Target sequence, a transposase IS200-like domain-containing protein from Eubacteriales: MLLDLPQRKLQRLKNYDYSQNGAYFVTICTQKQLQLFGKIENKILVLNNAGRMVLDKFAQIPEFYPNISVDKFVVMPNHLHAILMIQRIRTAQGPFPTMQLSDYIHRFKVLTTKLYIEGVRKDSYPPFDKKVWQKSYHDHIIRNEVEYRKIWEYIAINPLKWELDKYYSE

Starting nanobody, numbered sequentially rather than by an antibody scheme: QVQLQESGGGLVQAGGSLRLSCAASGNLSSNAIMGWYRQAPGKEREFVAGIQGDLLIYADSVKGRFTISRDNAKNTVYLQMNSLKPEDTAVYYCAAIDFSRRARYWGQGTQVTVSS

The predicted pose of the binder on its target:
């Protein structure tokens, strides 16, 4: 079932305070939507070396930063989708300032661009046109459980419907 | 907590085949990627193949030679490795990347050695 979640995740979803913490659907696209990360053939994702680097570095985000988790994630040939949950730290003096969504995305883009440049030289990454990533990214604030589940399902089936995707190219 | 146990490694001649198995204990979310990484001496651990829900994911260097599959009843993931080359020599780690649990889980690894 596409909506079957682990018991722990389901309880977090039911009790998640969307008014105090952030929940975001993000889409991060390559410059000119170049298929830099691999291809999808017959509903199988084939990642090149660059796509493997992007997958690994995105999966590592919660290991680097204590206040963010990735609830759902997919690397497509020319973009990625994710659900990011950002928790604010609280103390006896009130909430600490935390990184905003844009800070996490910026740091991810900087790191992966550095590694991409090295990869073009050393690991046969496909060349890119001036930039790896588009300057901006699409984000949508997830406000409730119903919206969360719809977006989760979209991400889960997106690779299986690649030819119908608005980012698709041959 | 998730624990991963690999089996099926060994020594094989170039062109040969091996089948790796990874049994998982515990629960993974449906969004987790379960699959295989490998690490050759002196190199970083690299992704080989994985399953995320119904999506099969391969590194391009192994596509067409390796096949990943899952037996949900046994909570086990398999890697069928055909047409093995000396450059496939590495310690193969079963891995689970469970974004919902903010964790990556690793098995202890199984050695695959492909002689020329």
């Amino acid at each position: 079932m596409l909506l079957d979640l682990p018991q722990r995740k389901l309880q977090r979803l039911k009790n998640y305070d969307y008014s105090q913490n952030g929940a975001y659907f993000v889409t991060i696209c390559t410059q000119k939507q170049l298929q830099l990360f691999g291809k999808i053939e017959n509903k199988i994702l084939v990642l090149n070396n660059a796509g493997r680097m992007v997958l690994d570095k995105f999966a590592q985000i919660p290991e680097f930063y204590p206040n963010i988790s990735v609830d759902k994630f997919v690397v497509m040939p020319n973009h990625l989708h994710a659900i990011l949950m950002i928790q604010r730290i609280r103390t006896a003096q009130g909430p600490f300032p935390t990184m905003q969504l844009s800070d996490y995305i910026h740091r991810f883009k900087v790191l992966t661009t550095k590694l991409y440049i090295e990869g073009v030289r050393k690991d046969s990454y496909p060349p890119f046109d001036k930039k790896v990533w588009q300057k901006s990214y699409h984000d949508h604030i997830i406000r409730n459980e119903v919206e969360y589940r719809k977006i989760w399902e979209y991400i889960a089936i997106n690779p299986l419907k690649w030819e119908l995707d608005k980012y698709y190219s041959e | 907590q998730v624990q991963l146990q690999e089996s099926g490694g060994g020594l094989v001649q170039a062109g040969g085949s091996l089948r790796l198995s990874c049994a998982a204990s515990g629960n993974l979310s449906s969004n987790a990627i379960m699959g295989w990484y490998r690490q050759a001496p002196g190199k970083e651990r690299e992704f080989v193949a994985g399953i995320q829900g119904d999506l099969l994911i391969y590194a391009d260097s192994v596509k067409g030679r390796f096949t990943i599959s899952r037996d949900n009843a046994k909570n086990t993931v398999y890697l069928q490795m055909n047409s093995l080359k000396p450059e496939d020599t590495a310690v193969y780690y079963c891995a689970a990347i469970d974004f919902s649990r903010r964790a990556r889980y690793w098995g202890q690894g199984t050695q695959v050695t492909v002689s020329s």

The site covered the target's strands around Ile44–Leu47 and Ile68–Val74, and the helical stretch from Asn49 to Glu63. The nanobody met it with its three CDR loops and part of its framework. All structures and binding effects here were computed, not measured.

## Candidate 1

Ile97Val and Arg102Asn, both in CDR3, had a strongly negative predicted effect. Arg102 had hydrogen-bonded to the target's backbone at Tyr65, Pro66 and Ile68. Asparagine packed against the target's Pro62 and Ser69 but lost those bonds, probably for lack of reach. Valine gave up only a marginal contact with the target's Ala59.

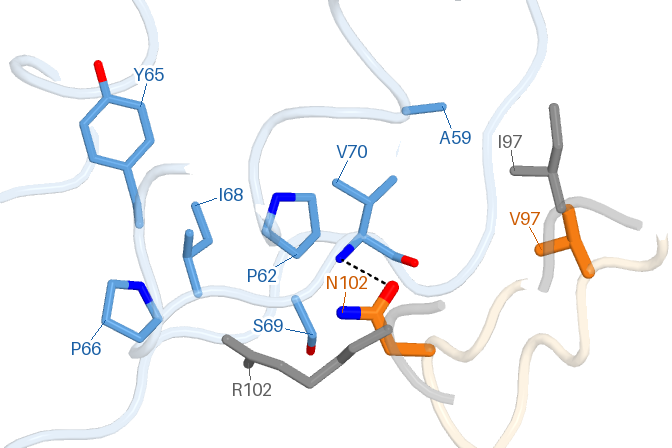
Arg102Asn and Ile97Val near target Ala59, Pro62, Tyr65, Pro66 and Ile68, with old side chains gray, new ones orange and target residues blue. These views use one predicted model apiece and draw its polar contacts as dashes; only those that persist from model to model count as bonds in the text.

## Candidate 2

With Leu56Trp and Ile57Asn in CDR2, the predicted effect was strongly negative, and no reliable binding pose emerged. Leu56 had packed on the target's Ile44 and paired backbones with its Leu45, while Ile57 lay against its Leu45 and Leu47. Added bulk or polarity may have disturbed this hydrophobic strand edge.

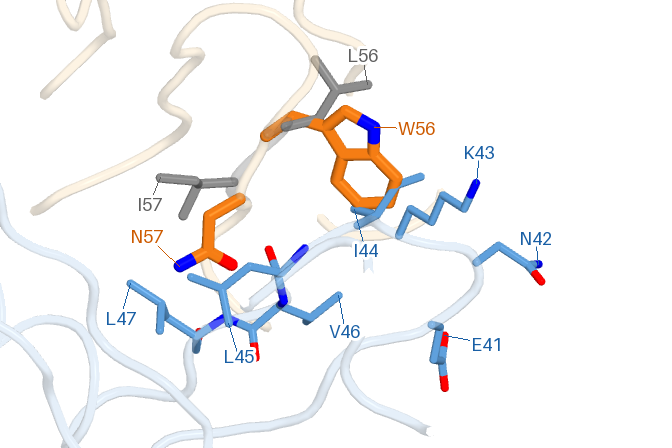
Ile57Asn and Leu56Trp, overlaid on the earlier pose, beside target Ile44, Leu45 and Leu47.

## Candidate 3

Ser29Asn and Ile57Val gave a large negative predicted effect, leaving the pose uncertain. Ser29 had rested on the target's Pro6. Valine is hydrophobic but one carbon smaller than isoleucine, so filling the space by the target's Leu45 and Leu47 may matter, although neither mutation was tested alone.

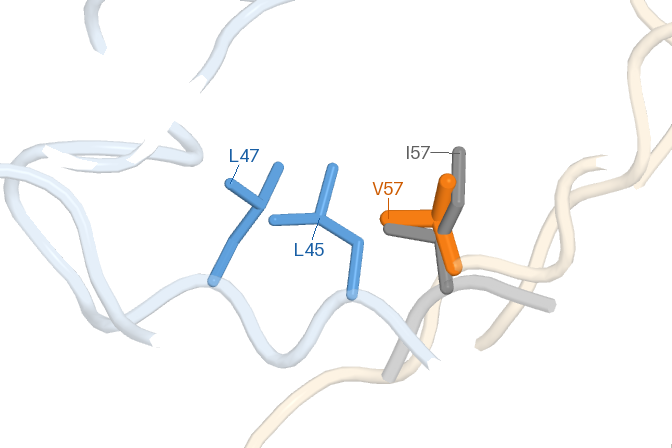
Ile57Val beside target Leu45 and Leu47.

## Candidate 4

The predicted effect of Asn31Arg with Tyr58Phe was sharply negative, without a dependable pose. Asn31 had hydrogen-bonded to the target's Asp71 backbone and packed on its Trp152, where arginine may have been too long. Tyr58, which had lain along the target's Ile44–Leu47 strand, lost only its hydroxyl.

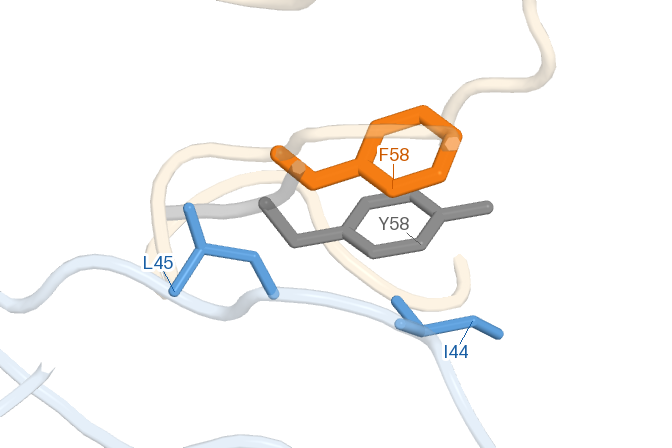
Tyr58Phe beside target Ile44 and Leu45.

## Candidate 5

Pairing Ser30Ile with Tyr58Phe had a negative predicted effect. Phenylalanine kept tyrosine's packing on the target's Ile44 and its backbone bonds to Leu45 and Leu47. Isoleucine, having no hydroxyl, lost serine's bond to the target's Asp4 backbone, and the binder's Lys63 came off Ile44. Phenylalanine's preserved contacts cast more suspicion on Asn31Arg in candidate 4.

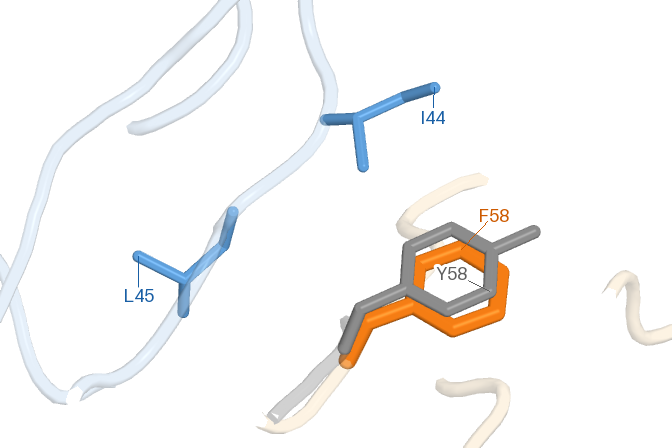
Tyr58Phe with target Ile44 and Leu45.

## Candidate 6

For Asn31Glu and Arg104Pro, the predicted effect was strongly negative. Glutamate packed on the target's Pro6, Lys9 and Trp152 but could not donate asparagine's hydrogen bond to its Asp71 backbone. Proline removed the salt bridge to the target's Glu63. Framework contacts also shifted: Lys63 gained a salt bridge to the target's Glu41, but Phe47 lost its backbone bond to the target's Arg52.

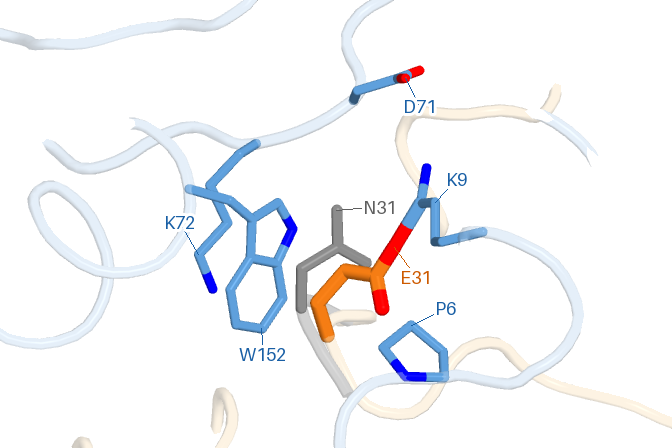
Asn31Glu among target Pro6, Lys9, Asp71 and Trp152.

## Candidate 7

Ser30Thr and Asp54Asn were negative in predicted effect. Threonine kept a hydroxyl yet lost the bond to the target's Asp4 and only grazed its Trp152, suggesting that a branched side chain fitted poorly. Binder position 54 made no lasting contact either way, and the binder's Phe47 lost its bond to the target's Arg52.

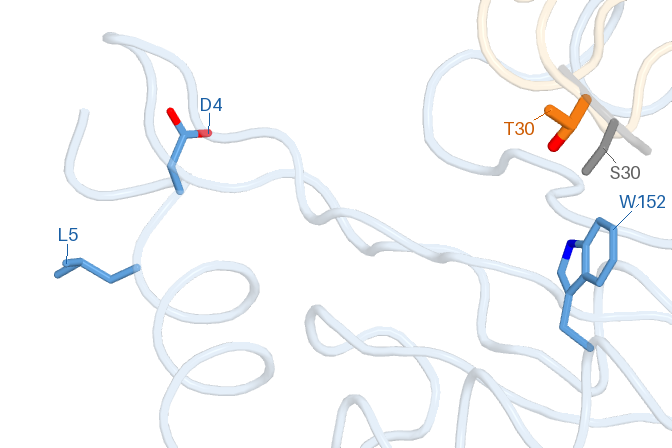
Ser30Thr near target Asp4, Leu5 and Trp152.

## Candidate 8

Asp54Leu with Arg102Asp produced a large negative predicted effect and no trustworthy pose. Asp54 had no stable target contact to lose. At binder position 102, a short acid replaced a long hydrogen-bond donor, probably a poor match for the target's backbone carbonyls at Tyr65, Pro66 and Ile68.

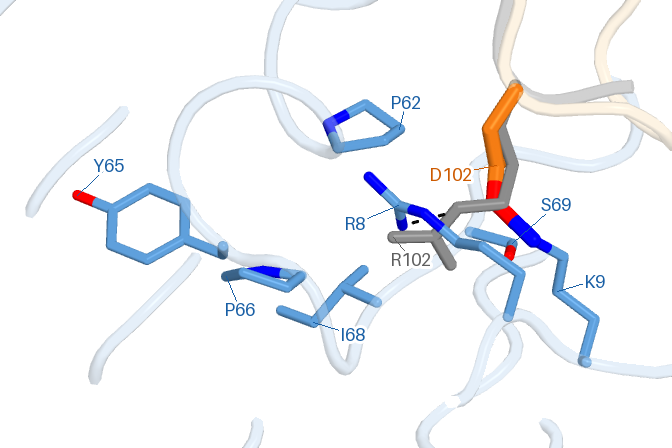
Arg102Asp near target Pro62, Tyr65, Pro66 and Ile68.

## Candidate 9

The predicted effect was negative for Ile97Ser and Ser100Ala. Serine lost isoleucine's faint contact with the target's Ala59. Ser100 had brushed the target's Lys9, Arg12 and Val70, and alanine brushed only Val70. The binder's Asn31 gained packing on the target's Asp71. These small changes did not clearly explain the result.

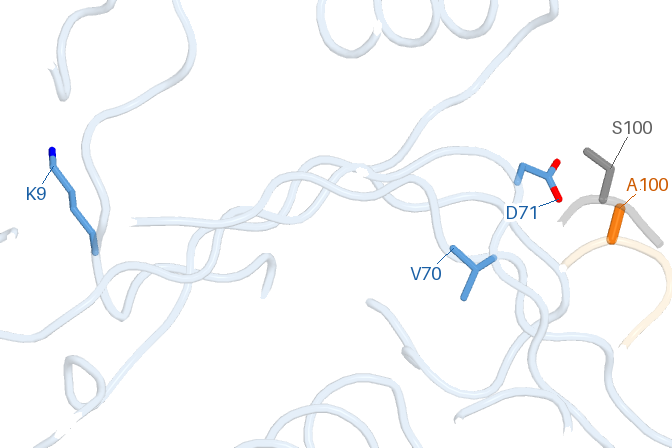
Ser100Ala near target Lys9, Val70 and Asp71.

## Candidate 10

Leu28Ile and Phe99Leu had a positive predicted effect, and this candidate became the running best. Binder position 28 had no persistent contact before or after. Leucine kept phenylalanine's packing on the target's Ala59, Val70 and Phe73, while the binder's Ser100 gained a backbone bond to Val70. The smaller hydrophobic side chain may have let CDR3 settle closer.

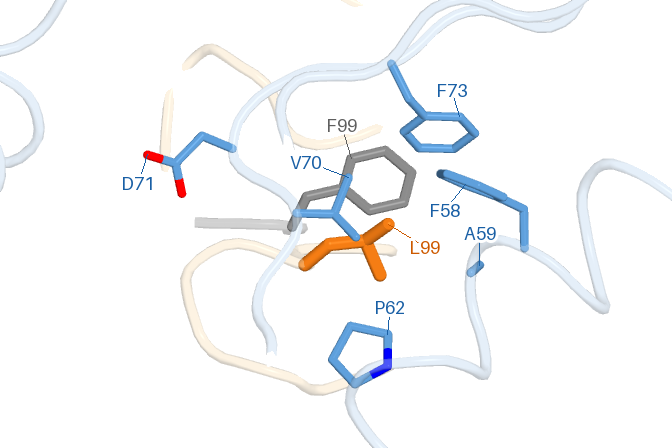
Phe99Leu among target Ala59, Val70 and Phe73.

## Candidate 11

Against the new running best, Gly53Met and Arg104Lys had a strongly negative predicted effect, with no reliable pose. Gly53 had made no steady contact, but CDR2 may have needed its small size or flexibility. Lysine kept the charge that Arg104 had paired with the target's Glu63, so conserving charge did not suffice in this combination.

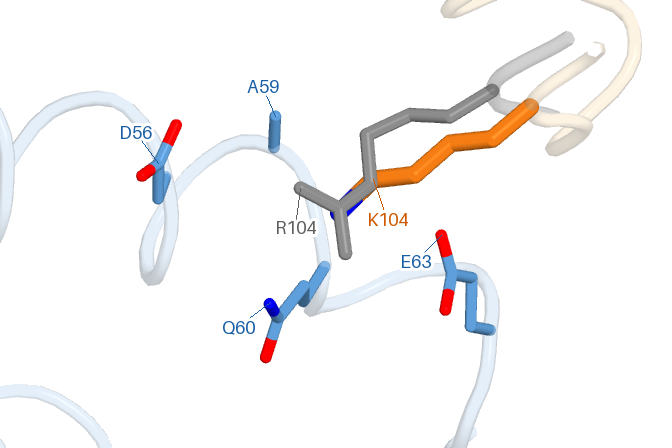
Arg104Lys near target Asp56, Gln60 and Glu63.

## Candidate 12

Asp54Tyr plus Arg102His gave a negative predicted effect. Tyrosine added only a glancing contact with the target's Leu3. Histidine hydrogen-bonded to the target's Pro62 backbone but lost arginine's bonds to Tyr65, Pro66 and Ile68. Like asparagine and aspartate, it seemed unable to span that loop.

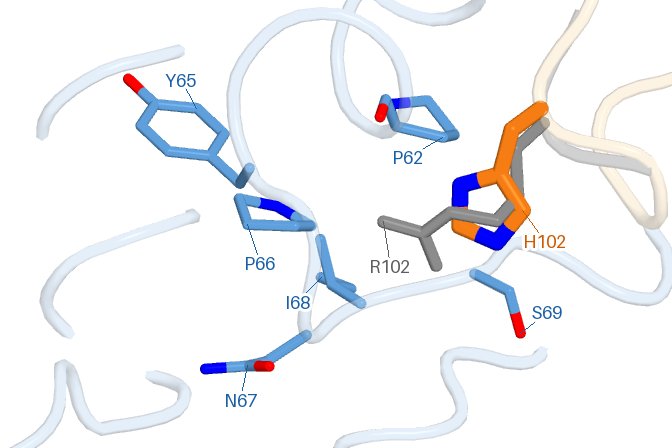
Arg102His beside target Pro62, Tyr65, Pro66 and Ile68.

## Candidate 13

With Asp54Asn and Arg101Lys, the predicted effect was negative. Neither position held a steady target contact before or after, so contacts offered no explanation. Every candidate replacing the binder's Asp54 had fared worse, though always with a second mutation.

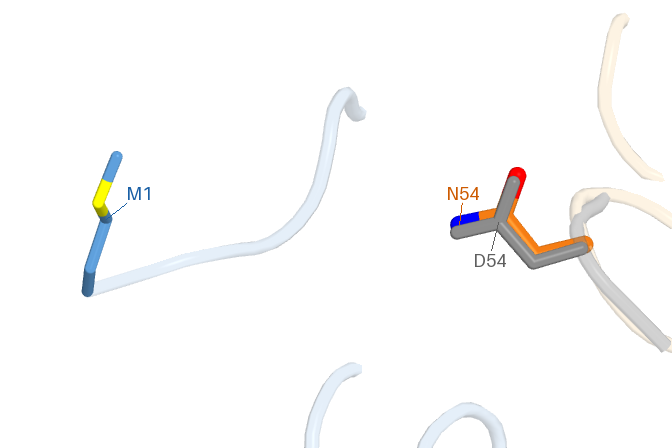
Asp54Asn near target Met1.

## Candidate 14

Leu99Gln and Ser100Arg together had a large negative predicted effect. Arginine gained a salt bridge to the target's Asp71 and a hydrogen bond to its Tyr148, but lost the backbone bond to Val70. Polar glutamine gave up leucine's packing on the target's Ala59, Val70 and Phe73, and the binder's Tyr37 and Arg102 each lost hydrogen bonding. The new charge pair apparently could not offset these losses.

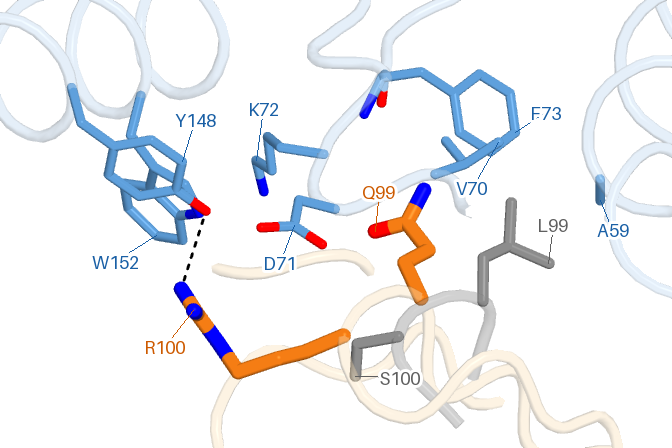
Leu99Gln and Ser100Arg near target Val70, Asp71, Phe73 and Tyr148.

## Candidate 15

The predicted effect of Leu55His and Ser100Gly was heavily negative, and the pose was unresolved. The binder's Leu55 had packed on the target's Leu45 and Pro159, a nonpolar surface probably unsuited to histidine. Glycine may also have loosened CDR3 where it had bonded to the target's Val70.

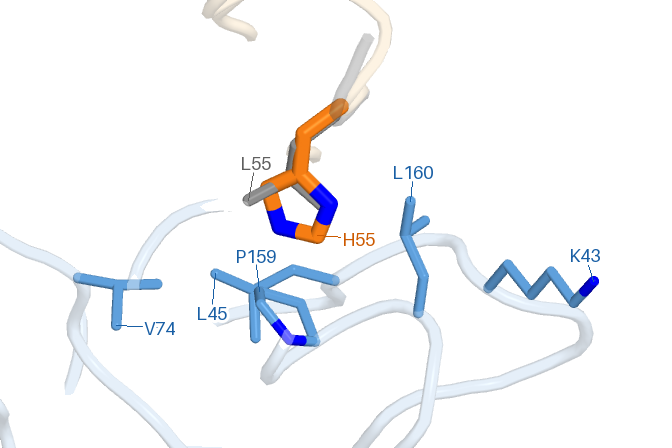
Leu55His, overlaid on the earlier pose, near target Leu45 and Pro159.

## Candidate 16

For Met34Val with Ser100Pro, the predicted effect was positive, and both were carried into the running best. Binder position 34 formed no stable contact either way. Proline, lacking an amide hydrogen, gave up the backbone bond to the target's Val70 but packed on its Asp71, and the binder's Asn31 gained packing on the target's Lys72. Packing or a stiffer loop may have compensated.

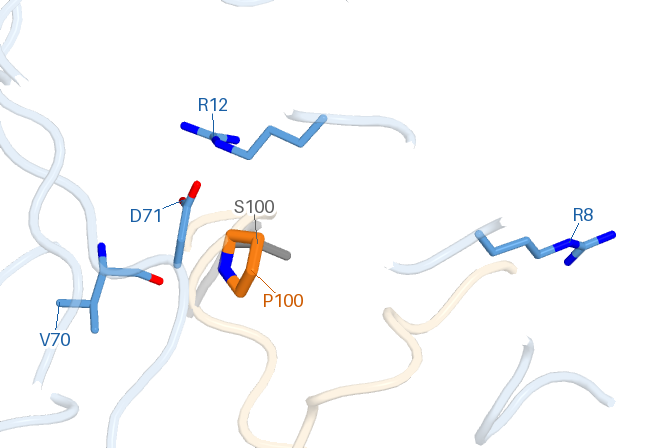
Ser100Pro near target Val70 and Asp71.

## Candidate 17

Ala59Trp and Pro100Met had a positive predicted effect and were both kept. Tryptophan retained alanine's packing on the target's Arg52 and added a hydrogen bond to its Asn49. Methionine restored the backbone bond to the target's Val70 and packed on its Arg12 as well as Asp71. The binder's Asn31 traded its Lys72 contact for further hydrogen bonding to Asp71, and its Phe47 reached the target's Leu55. Either mutation could have driven the gain.

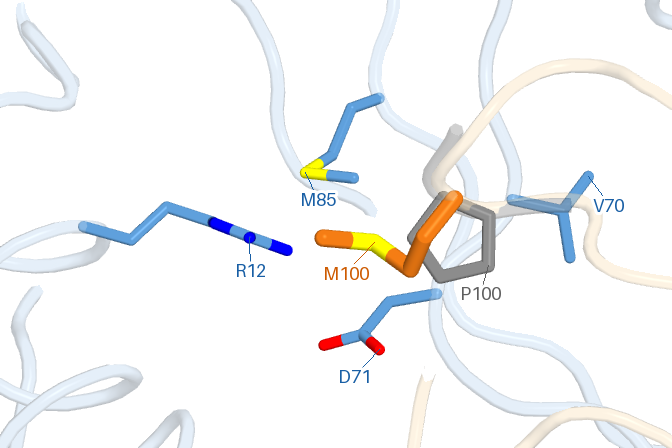
Pro100Met among target Arg12, Val70, Asp71 and Met85.

## What the predictions favored

Candidate 17 was the best overall, with a confidently modelled interface and a large positive predicted effect relative to the start. It carried Leu28Ile, Met34Val, Ala59Trp, Phe99Leu and Ser100Met.

Final sequence: QVQLQESGGGLVQAGGSLRLSCAASGNISSNAIVGWYRQAPGKEREFVAGIQGDLLIYWDSVKGRFTISRDNAKNTVYLQMNSLKPEDTAVYYCAAIDLMRRARYWGQGTQVTVSS

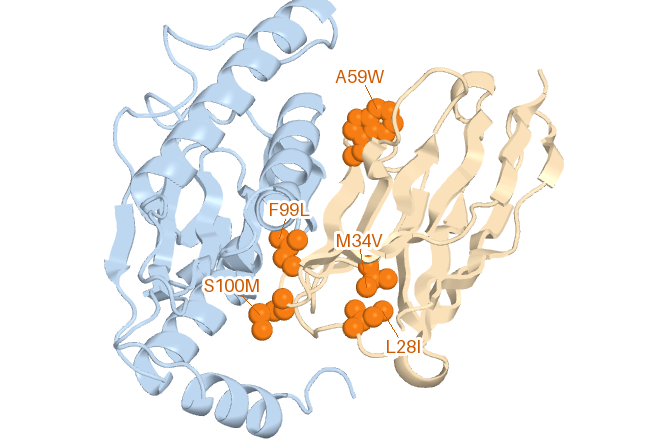
The final complex, with the target pale blue, the binder pale orange and side chains differing from the start as orange spheres.

Mutations came in pairs, so individual preferences remained inferences. Along the target's Ile44–Leu47 strand, the predictions favored backbone pairing and hydrophobic side chains: Leu55, Leu56, Ile57 and Tyr58 in the binder. The binder's Glu46, Phe47 and Trp59 surrounded the target's Arg52, and its Tyr37 hydrogen-bonded to the target's Asp56.

In CDR3, the predictions favored leucine at 99 for the target's Ala59–Val70–Phe73 patch, and a nonpolar residue at 100 large enough to pack on its Asp71. Arginine suited binder position 102, facing backbone carbonyls, and 104, facing the target's Glu63. In CDR1, Ser30 and the hydrogen-bonding Asn31 were best retained.

The predictions argued against polar residues at binder positions 55, 57 and 99, shorter replacements for Arg102, and charge at 31. Even the binder's Gly53 and Asp54, which lacked steady contacts, were changed only in candidates that fared worse.